Substitutions in a nanobody against a bacterial tRNA-specific adenosine deaminase

The chemical problem at this site is to fit a largely helical surface on which charged and polar side chains lie among nonpolar ones, so that covering it risks burying a polar group without a partner. The target is the tRNA-specific adenosine deaminase of Candidatus Hamiltonella defensa, and the binder is a nanobody. All structures and binding outcomes here are computed, and none is measured.

Target sequence: MNIKTLPAPDSELDHHYWMRHALSLAEQAQASGEVPIGAVVVVNNQSIGEGWNQSVMCHDPTAHAEIIALRQAGRHQKNYRLVNATLYVTLEPCMMCVGAIMHSRIRGLVYGAPDPKKGGVAFLTRMMNIQVKRIDIKTDVLSQTCSRMLVDFFQQRRREQKAQVLKK

Starting nanobody: QVQLVESGGGLVQAGGSLRLSCAASGSTSRILEMGWYRQAPGKQRDFLAVIFAGGITDYADSVKGRFTISRDNAKNTAYLQMNSLKVEDTAVYYCAALIAGSPSQDYWGQGTQVTVSS

Predicted complex (target, then binder):
Amino acid sequence: MNIKTLPAPDSELDHHYWMRHALSLAEQAQASGEVPIGAVVVVNNQSIGEGWNQSVMCHDPTAHAEIIALRQAGRHQKNYRLVNATLYVTLEPCMMCVGAIMHSRIRGLVYGAPDPKKGGVAFLTRMMNIQVKRIDIKTDVLSQTCSRMLVDFFQQRRREQKAQVLKK
Amino acid sequence: QVQLVESGGGLVQAGGSLRLSCAASGSTSRILEMGWYRQAPGKQRDFLAVIFAGGITDYADSVKGRFTISRDNAKNTAYLQMNSLKVEDTAVYYCAALIAGSPSQDYWGQGTQVTVSS
Repeated sequence: MNIKTLPAPDSELDHHYWMRHALSLAEQAQASGEVPIGAVVVVNNQSIGEGWNQSVMCHDPTAHAEIIALRQAGRHQKNYRLVNATLYVTLEPCMMCVGAIMHSRIRGLVYGAPDPKKGGVAFLTRMMNIQVKRIDIKTDVLSQTCSRMLVDFFQQRRREQKAQVLKK
Repeated sequence: QVQLVESGGGLVQAGGSLRLSCAASGSTSRILEMGWYRQAPGKQRDFLAVIFAGGITDYADSVKGRFTISRDNAKNTAYLQMNSLKVEDTAVYYCAALIAGSPSQDYWGQGTQVTVSS
């Protein structure tokens, strides 16, 4: 009956709140040795699907945070069309994930950090002259925090790799 | 099944400092983040600060530079150091934790009153 026992968040969609939720999911990927990318699908101010990067652990090149979150949301809604949903993800989706996002018919996409090397949103818009149709896109939500988490992960990975080489 | 208990609230003069504590108990192994919010009478709840498990923090612009969030993982406790307090900081302060699950869920403390007098 009572989903929450204390005052709920603002009834309007709070992009910063949900991006912090996605950042917490990203840390679950980091704890498993994965690149820290997290995603959450939201309808009516409630999470209906959560994901974090699991490509290495699952041996699955498609196991990106966005894909996992969208699959959970589809199962939750018993519908692959997520028309009233907003997807939050800590890093700009790659081309594969933009394709999945478009198939899901979601209303909104919010991402944190840009990905100049592998980002699909900028690539499709600029290089292919393809509009990501009928999706409200908001960028740079907690971008510095999202970027810091990625930078810290890769810096730690490099330190660990250097230490292993020195022990040989 | 996580319970959060805030402490450290009270009456303080403007320009003063307070340190709030939030102790988590129960099934605390799955805490993903801890954070602080506040709600003044007749206003919506405001985000103040969050600390993630790995130590990264984020702050609302209204408190950046005056408030500092930290955590002690051994004690499952988050702290909010509040400096240079203003009358506008008067509110009920709530601790929150995001707990991993399917789906992950927020748990909230009961709140502690902070009153800043001029």

Residues are numbered sequentially along each chain, without an antibody numbering scheme. Each step is made on, and compared with, the best design so far, called the reference.

Step 1. The binder's Asp58, in CDR2, lightly brushes the target's Arg20, Leu142 and Thr145. With Asp58 to Arg, the binder is predicted to bind far less avidly. The variant cannot be placed reliably on the target. A long, positive side chain near the target's Arg20 is a plausible cause, and the starting design remains the reference.

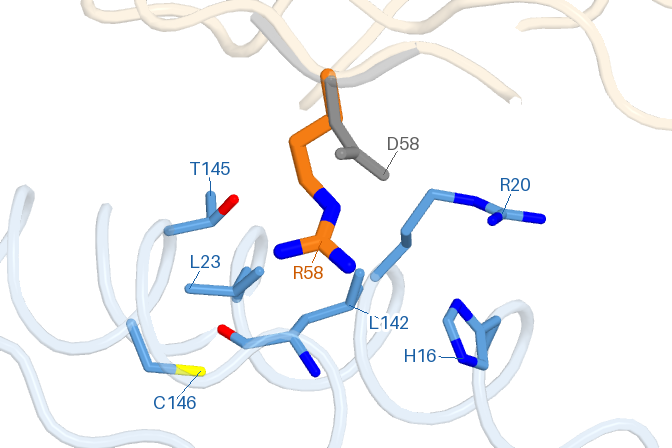
Asp58 to Arg, overlaid on the earlier pose near the target's Arg20, Leu142 and Thr145, with the old side chain gray, the new one orange and target residues blue. Only one of the repeated predictions is pictured each time, with dashes for its possible hydrogen bonds; a bond that most other predictions lack is treated as absent in the text.

Step 2. Leu32 to Glu in CDR1 comes with Phe52 to Tyr in CDR2. The leucine rests against the target's Ser24 and Gln28, and the phenylalanine against its Arg20, Leu23 and Ser24. The variant is expected to bind much worse and is dropped. No dependable pose emerges. Both substitutions add polar groups where nonpolar side chains meet a helix, but this step cannot separate their effects.

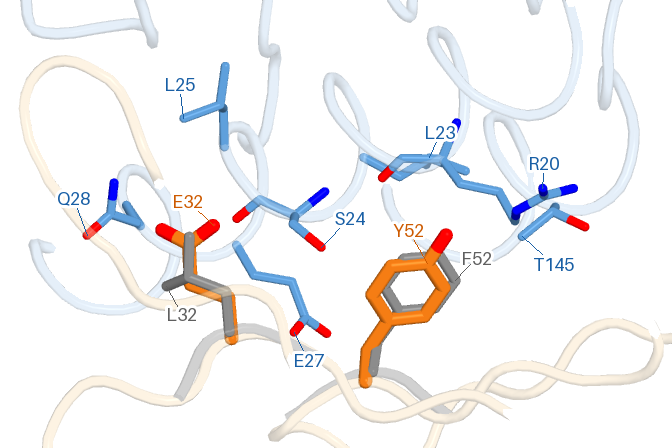
Leu32 to Glu and Phe52 to Tyr, overlaid on the earlier pose beside the target's Arg20, Leu23, Ser24 and Gln28.

Step 3. Leu32 to Phe alters only the binder's contact with the target's Ser24 and Gln28. The variant is predicted to underperform the reference by a wide margin and is set aside. Its placement is uncertain. Phenylalanine is nonpolar too, so the likely difficulty is fitting a rigid ring into a space suited to leucine.

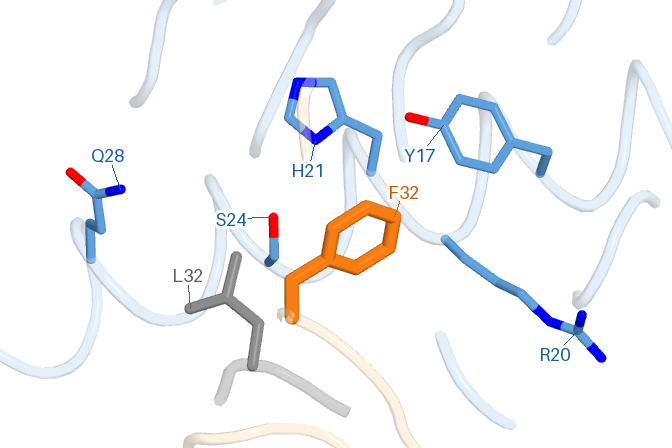
Leu32 to Phe, with the target's Ser24 and Gln28.

Step 4. Phe52 to Arg replaces the binder's ring against the target's Arg20, Leu23 and Ser24. In silico this looks like a major downgrade, and it is not kept. The model settles on no trustworthy arrangement. Arginine probably sacrifices a flat nonpolar contact while bringing like charge up to the target's Arg20.

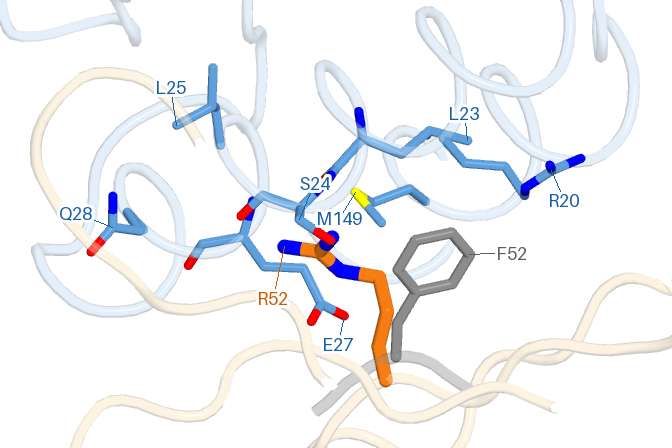
Phe52 to Arg, overlaid on the earlier pose near the target's Arg20, Leu23 and Ser24.

Step 5. The binder's Ser104, in CDR3, hydrogen-bonds to the target's Glu50 through both backbone and side chain. For Ser104 to Thr, the model expects binding to fall sharply, so serine stays. There is no reliable pose to inspect. Threonine retains a hydroxyl, but its extra methyl may crowd the site or disturb the loop geometry that these bonds need.

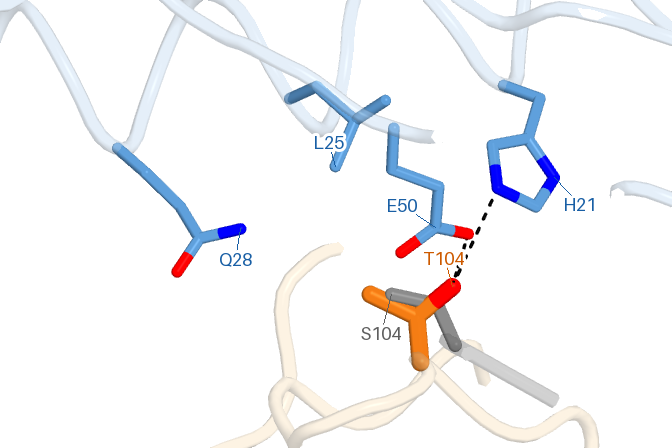
Ser104 to Thr, with the target's His21, Leu25, Gln28 and Glu50.

Step 6. Ala53 to Val in CDR2 is paired with Ser104 to Arg. The alanine's backbone bonds to the target's Glu27, and the serine bonds to its Glu50. The variant looks like a far worse binder in the model and is discarded. Its position on the target is unresolved. Arginine might complement Glu50 in charge yet be too large here, although the valine could also be responsible.

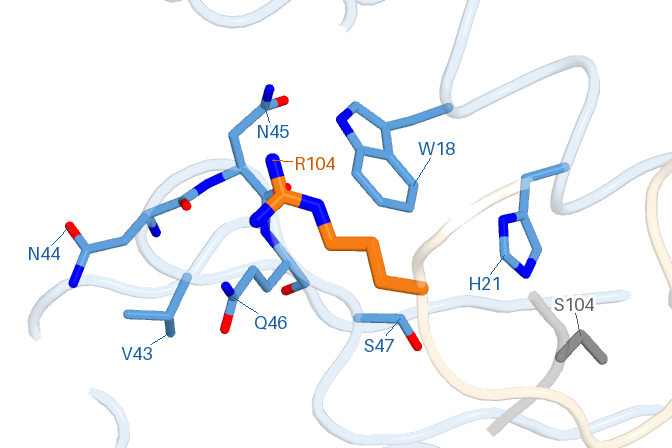
Ser104 to Arg, overlaid on the earlier pose near the target's Trp18, His21 and Ser47.

Step 7. Leu32 to Phe is combined with Gly54 to Asp in CDR2. The leucine touches the target's Ser24 and Gln28, while the glycine's backbone bonds to its Glu27. With both, the binder is predicted to bind far less avidly, and neither is kept. No convincing complex forms in the model. Aspartate could repel Glu27, but the phenylalanine alone already gives a comparable loss.

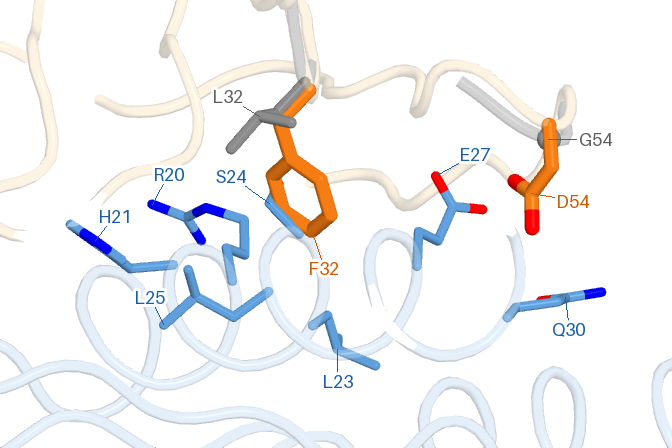
Leu32 to Phe and Gly54 to Asp, overlaid on the earlier pose near the target's Ser24 and Glu27.

Step 8. Ala53 to Lys changes a binder residue whose backbone bonds to the target's Glu27. The variant is predicted to bind better, and it becomes the reference. The backbone bond persists, the binder's Phe52 now also reaches Glu27, and its framework Trp108 gains contact with the target's Thr5. No salt bridge appears, so the lysine may help through longer-range attraction to Glu27 or by settling CDR2.

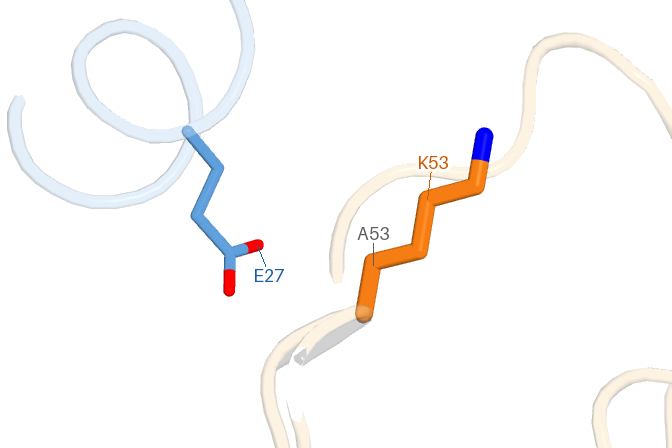
Ala53 to Lys, with the target's Glu27.

Step 9. Phe52 to Tyr is made alone, at a binder ring that now touches the target's Arg20, Leu23, Ser24 and Glu27. The variant is predicted to fall far short of the reference and is not adopted. It has no well-defined pose. The only addition is a hydroxyl, which suggests that the ring's tip lacks room or a polar partner.

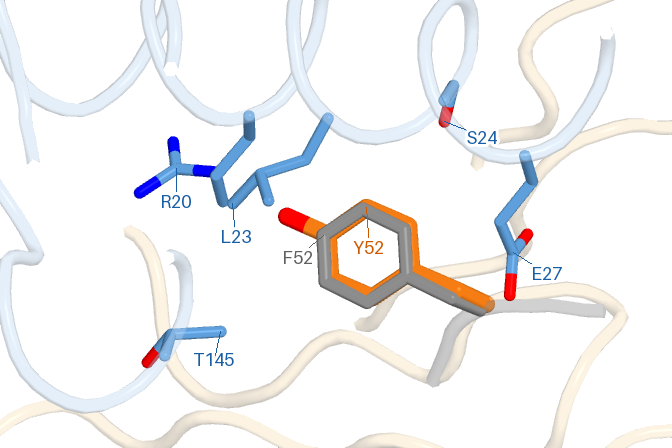
Phe52 to Tyr, overlaid on the earlier pose among the target's Arg20, Leu23, Ser24 and Glu27.

Step 10. Glu33 to Gly removes a CDR1 side chain from a position that hydrogen-bonds to the target's Ser24. Computationally this is a severe downgrade, and the reference stands. Glycine makes no lasting contact, and the binder's Lys53 loses its backbone bond to Glu27, although its Tyr107 picks up the target's Ile3. The glutamate probably both anchors CDR1 and helps position CDR2.

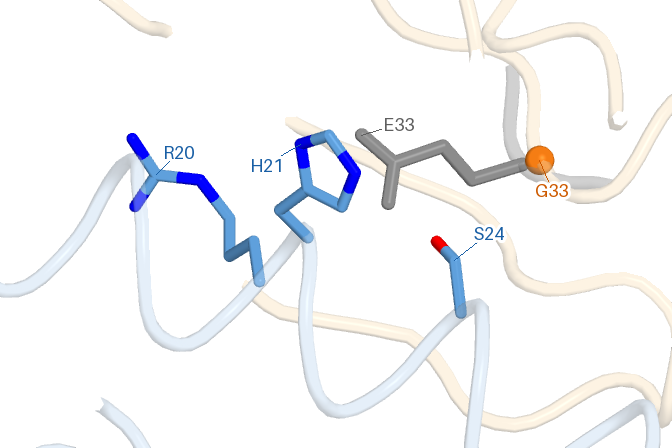
Glu33 to Gly, with the target's Arg20, His21 and Ser24.

Step 11. Asp58 to Glu comes with Pro103 to Asn in CDR3. The aspartate grazes the target's Leu142 and Thr145, and the proline grazes its Ser47 and Glu50. The model expects binding to rise, and both substitutions enter the reference. Glu58 lies against Leu142 and hydrogen-bonds to Thr145. Asn103 nestles against Ser47, bonding to its backbone and side chain, while the binder's Trp108 gains the target's Pro7. Longer reach at one position and a new amide at the other seem to turn marginal contacts into specific ones, but neither can be credited alone.

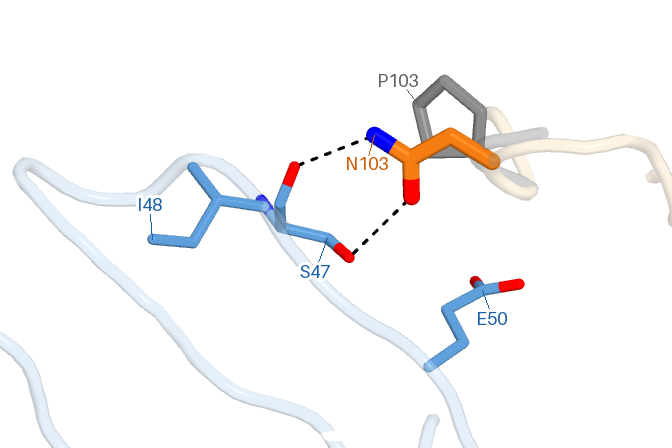
Pro103 to Asn, with the target's Ser47, Ile48 and Glu50.

Step 12. Phe52 to Tyr is made on the new reference, where the ring still meets the target's Arg20, Leu23, Ser24 and Glu27. The variant looks like a much worse binder in the prediction and is dropped. Tyrosine keeps those neighbors, but the binder's Lys53 loses its bond to Glu27, its Asp106 no longer lies against the target's Tyr17, and its Trp108 leaves Pro7. Accommodating the hydroxyl may disturb the fit across the interface.

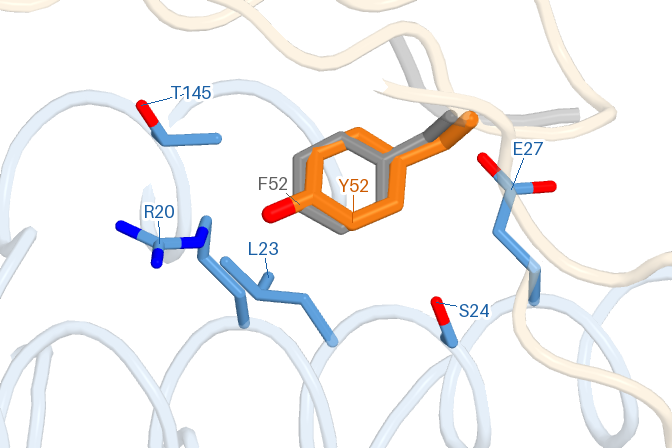
Phe52 to Tyr, with the target's Arg20, Leu23, Ser24 and Glu27.

Step 13. Phe52 to Tyr is joined by Leu98 to Met in CDR3. The phenylalanine spans the target's helix from Arg20 to Glu27, and the leucine touches its His21. With this pair, the binder is expected to bind much less avidly, so the reference is unchanged. The pose shifts, Tyr52 loses Arg20, and the binder's Trp108 loses Pro7. Met98 reaches Ser24 and Leu25 as well as His21, but this wider contact apparently cannot offset the tyrosine.

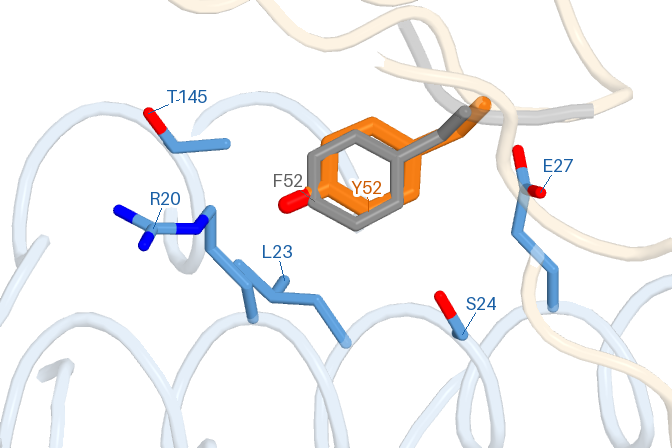
Phe52 to Tyr, shown with the target's Arg20, Leu23, Ser24 and Glu27.

Step 14. Gly54 to Ser adds a side chain where the binder's backbone bonds to the target's Glu27. The variant is predicted to bind about equally, and the reference keeps glycine. Serine preserves the backbone bond and adds its own to Glu27, while the binder's Ile56 loses contact with the target's Arg148. The gain and loss may roughly cancel.

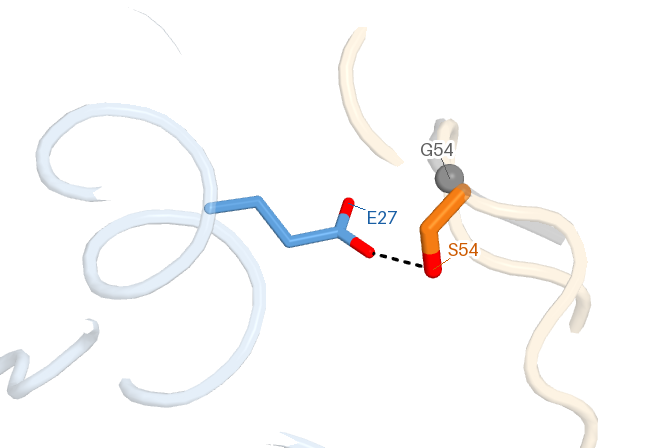
Gly54 to Ser, with the target's Glu27.

Step 15. Gly54 to Ser is paired with Leu98 to Met, altering the binder's contacts with the target's Glu27 and His21 respectively. The variant is predicted to underperform the reference and is not carried forward. Ser54 again adds a bond to Glu27 and Met98 extends to Ser24 and Leu25, but the binder's Trp108 loses Pro7. Since serine alone is about neutral, the flexible methionine is the likelier cost, at least in this combination.

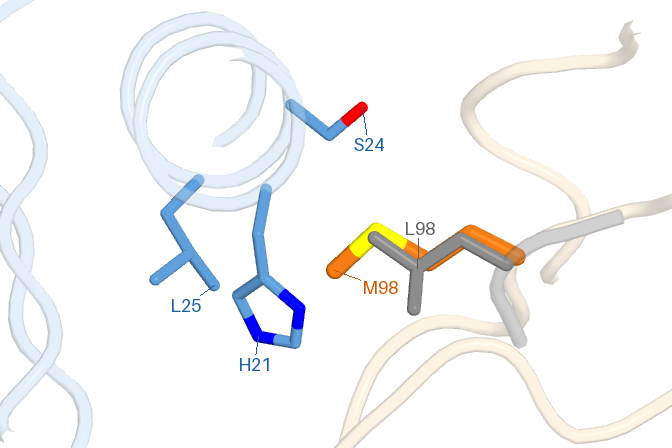
Leu98 to Met, with the target's His21, Ser24 and Leu25.

Step 16. Phe52 to Tyr accompanies Asn103 to Pro. The ring covers the target's Arg20, Leu23, Ser24 and Glu27, and the asparagine bonds to its Ser47. In silico the pair is a large downgrade, and it is discarded. Tyr52 loses Arg20, and Pro103 only skims Ser47 and Glu50. The binder's Asp106 and Trp108 also cease to lie against Tyr17 and Pro7. Losing the amide's bonds plausibly hurts, but tyrosine alone is costly enough to obscure that effect.

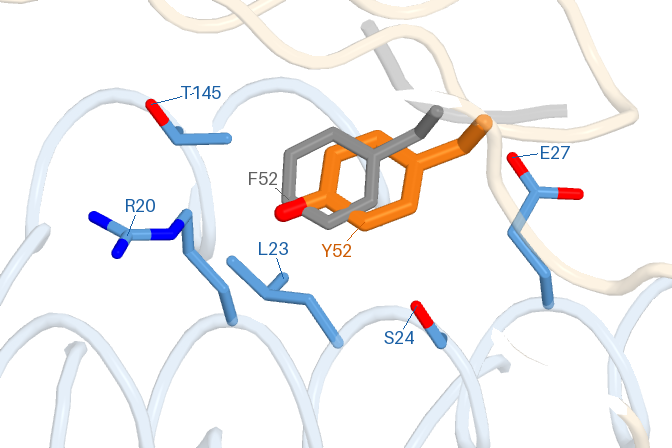
Phe52 to Tyr, beside the target's Arg20, Leu23, Ser24 and Glu27.

Step 17. Glu33 to Gly and Gly54 to Ser change binder residues that bond to the target's Ser24 and Glu27 respectively. The model expects binding to fall steeply, and the reference stays. Gly33 has no stable contact, while Ser54 adds its bond to Glu27 and the binder's Arg45 meets the target's Leu6. The bonds from Glu58 to Thr145 and from Asn103 to Ser47 disappear. Steps 10 and 14 point to the missing glutamate as the main cause.

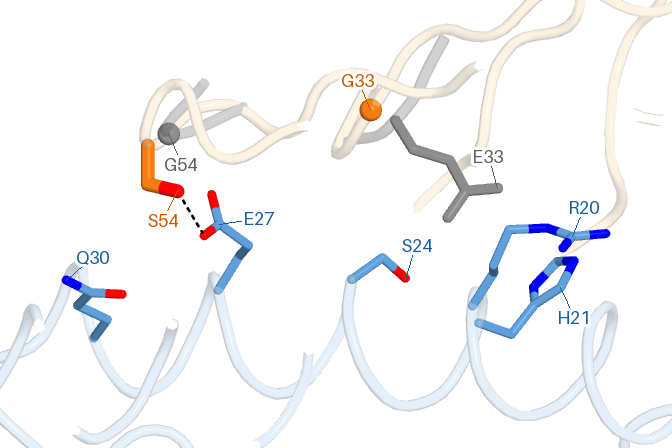
Glu33 to Gly and Gly54 to Ser, with the target's Ser24 and Glu27.

Step 18. Lys53 to Ala shortens the binder residue whose backbone bonds to the target's Glu27. The variant looks like a far worse binder in the model, so lysine is retained. That bond survives, but the pose shifts. The binder's Asn103 and Asp106 gain bonds to the target's Ser47 and His21, yet Ile56, Asn103 and Asp106 no longer sit snugly against Arg148, Ser47 and Tyr17 respectively. The lysine side chain seems to help hold the binder's orientation, though its contacts do not show how.

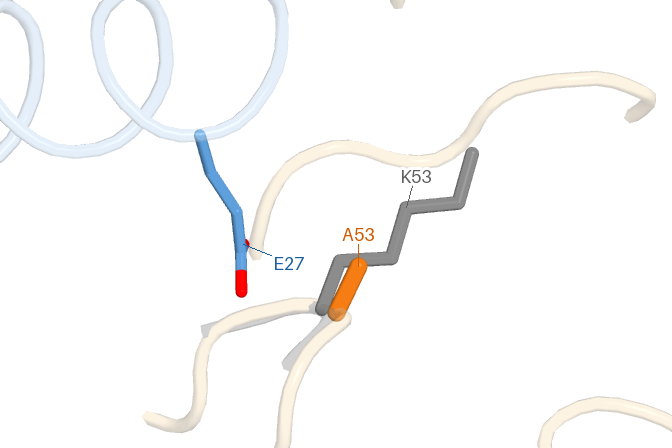
Lys53 to Ala, with the target's Glu27.

The best design overall comes from step 11 and carries Ala53 to Lys, Asp58 to Glu and Pro103 to Asn. It is predicted to bind far better than the starting nanobody, and its interface is modelled with confidence.

Final nanobody: QVQLVESGGGLVQAGGSLRLSCAASGSTSRILEMGWYRQAPGKQRDFLAVIFKGGITEYADSVKGRFTISRDNAKNTAYLQMNSLKVEDTAVYYCAALIAGSNSQDYWGQGTQVTVSS

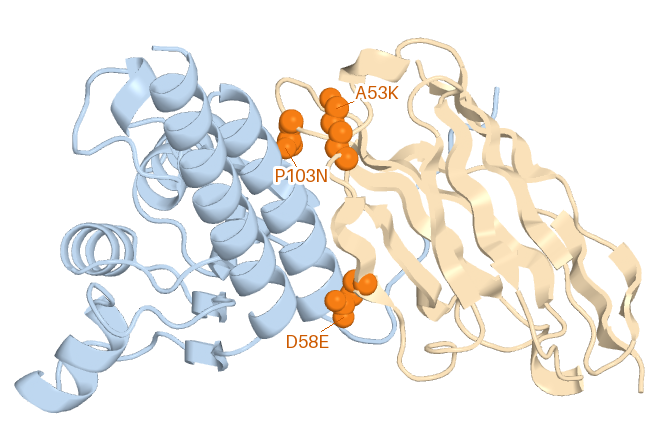
The final complex, with the target pale blue, the binder pale orange and the side chains that differ from the start as orange spheres.

The predictions favor a close fit along the target's helix from Arg20 to Gln28. On the binder, that means phenylalanine at position 52, leucine at 32 and probably at 98, and glutamate at 33 to bond with Ser24. The target's Glu27 is best met by the backbones of positions 53 and 54, with lysine at 53 and glycine or serine at 54. Around this core, the predictions favor serine at 104 against the target's Glu50, and the combination of glutamate at 58 and asparagine at 103 to reach its Thr145 and Ser47. The binder's Tyr37, Phe47 and Val50 at Arg20, Ile56 at Arg148 and Met149, Asp106 at Tyr17, and Trp108 at the target's N-terminal loop also contribute contacts, but no substitution tests them.

The predictions disfavor arginine at binder positions 52 and 58 near the target's Arg20, a hydroxyl on the ring at 52, an aromatic ring at 32, even modest extra bulk at 104, and trimming the side chains at 33 or 53. They give little reward for a new local contact when the fit elsewhere loosens.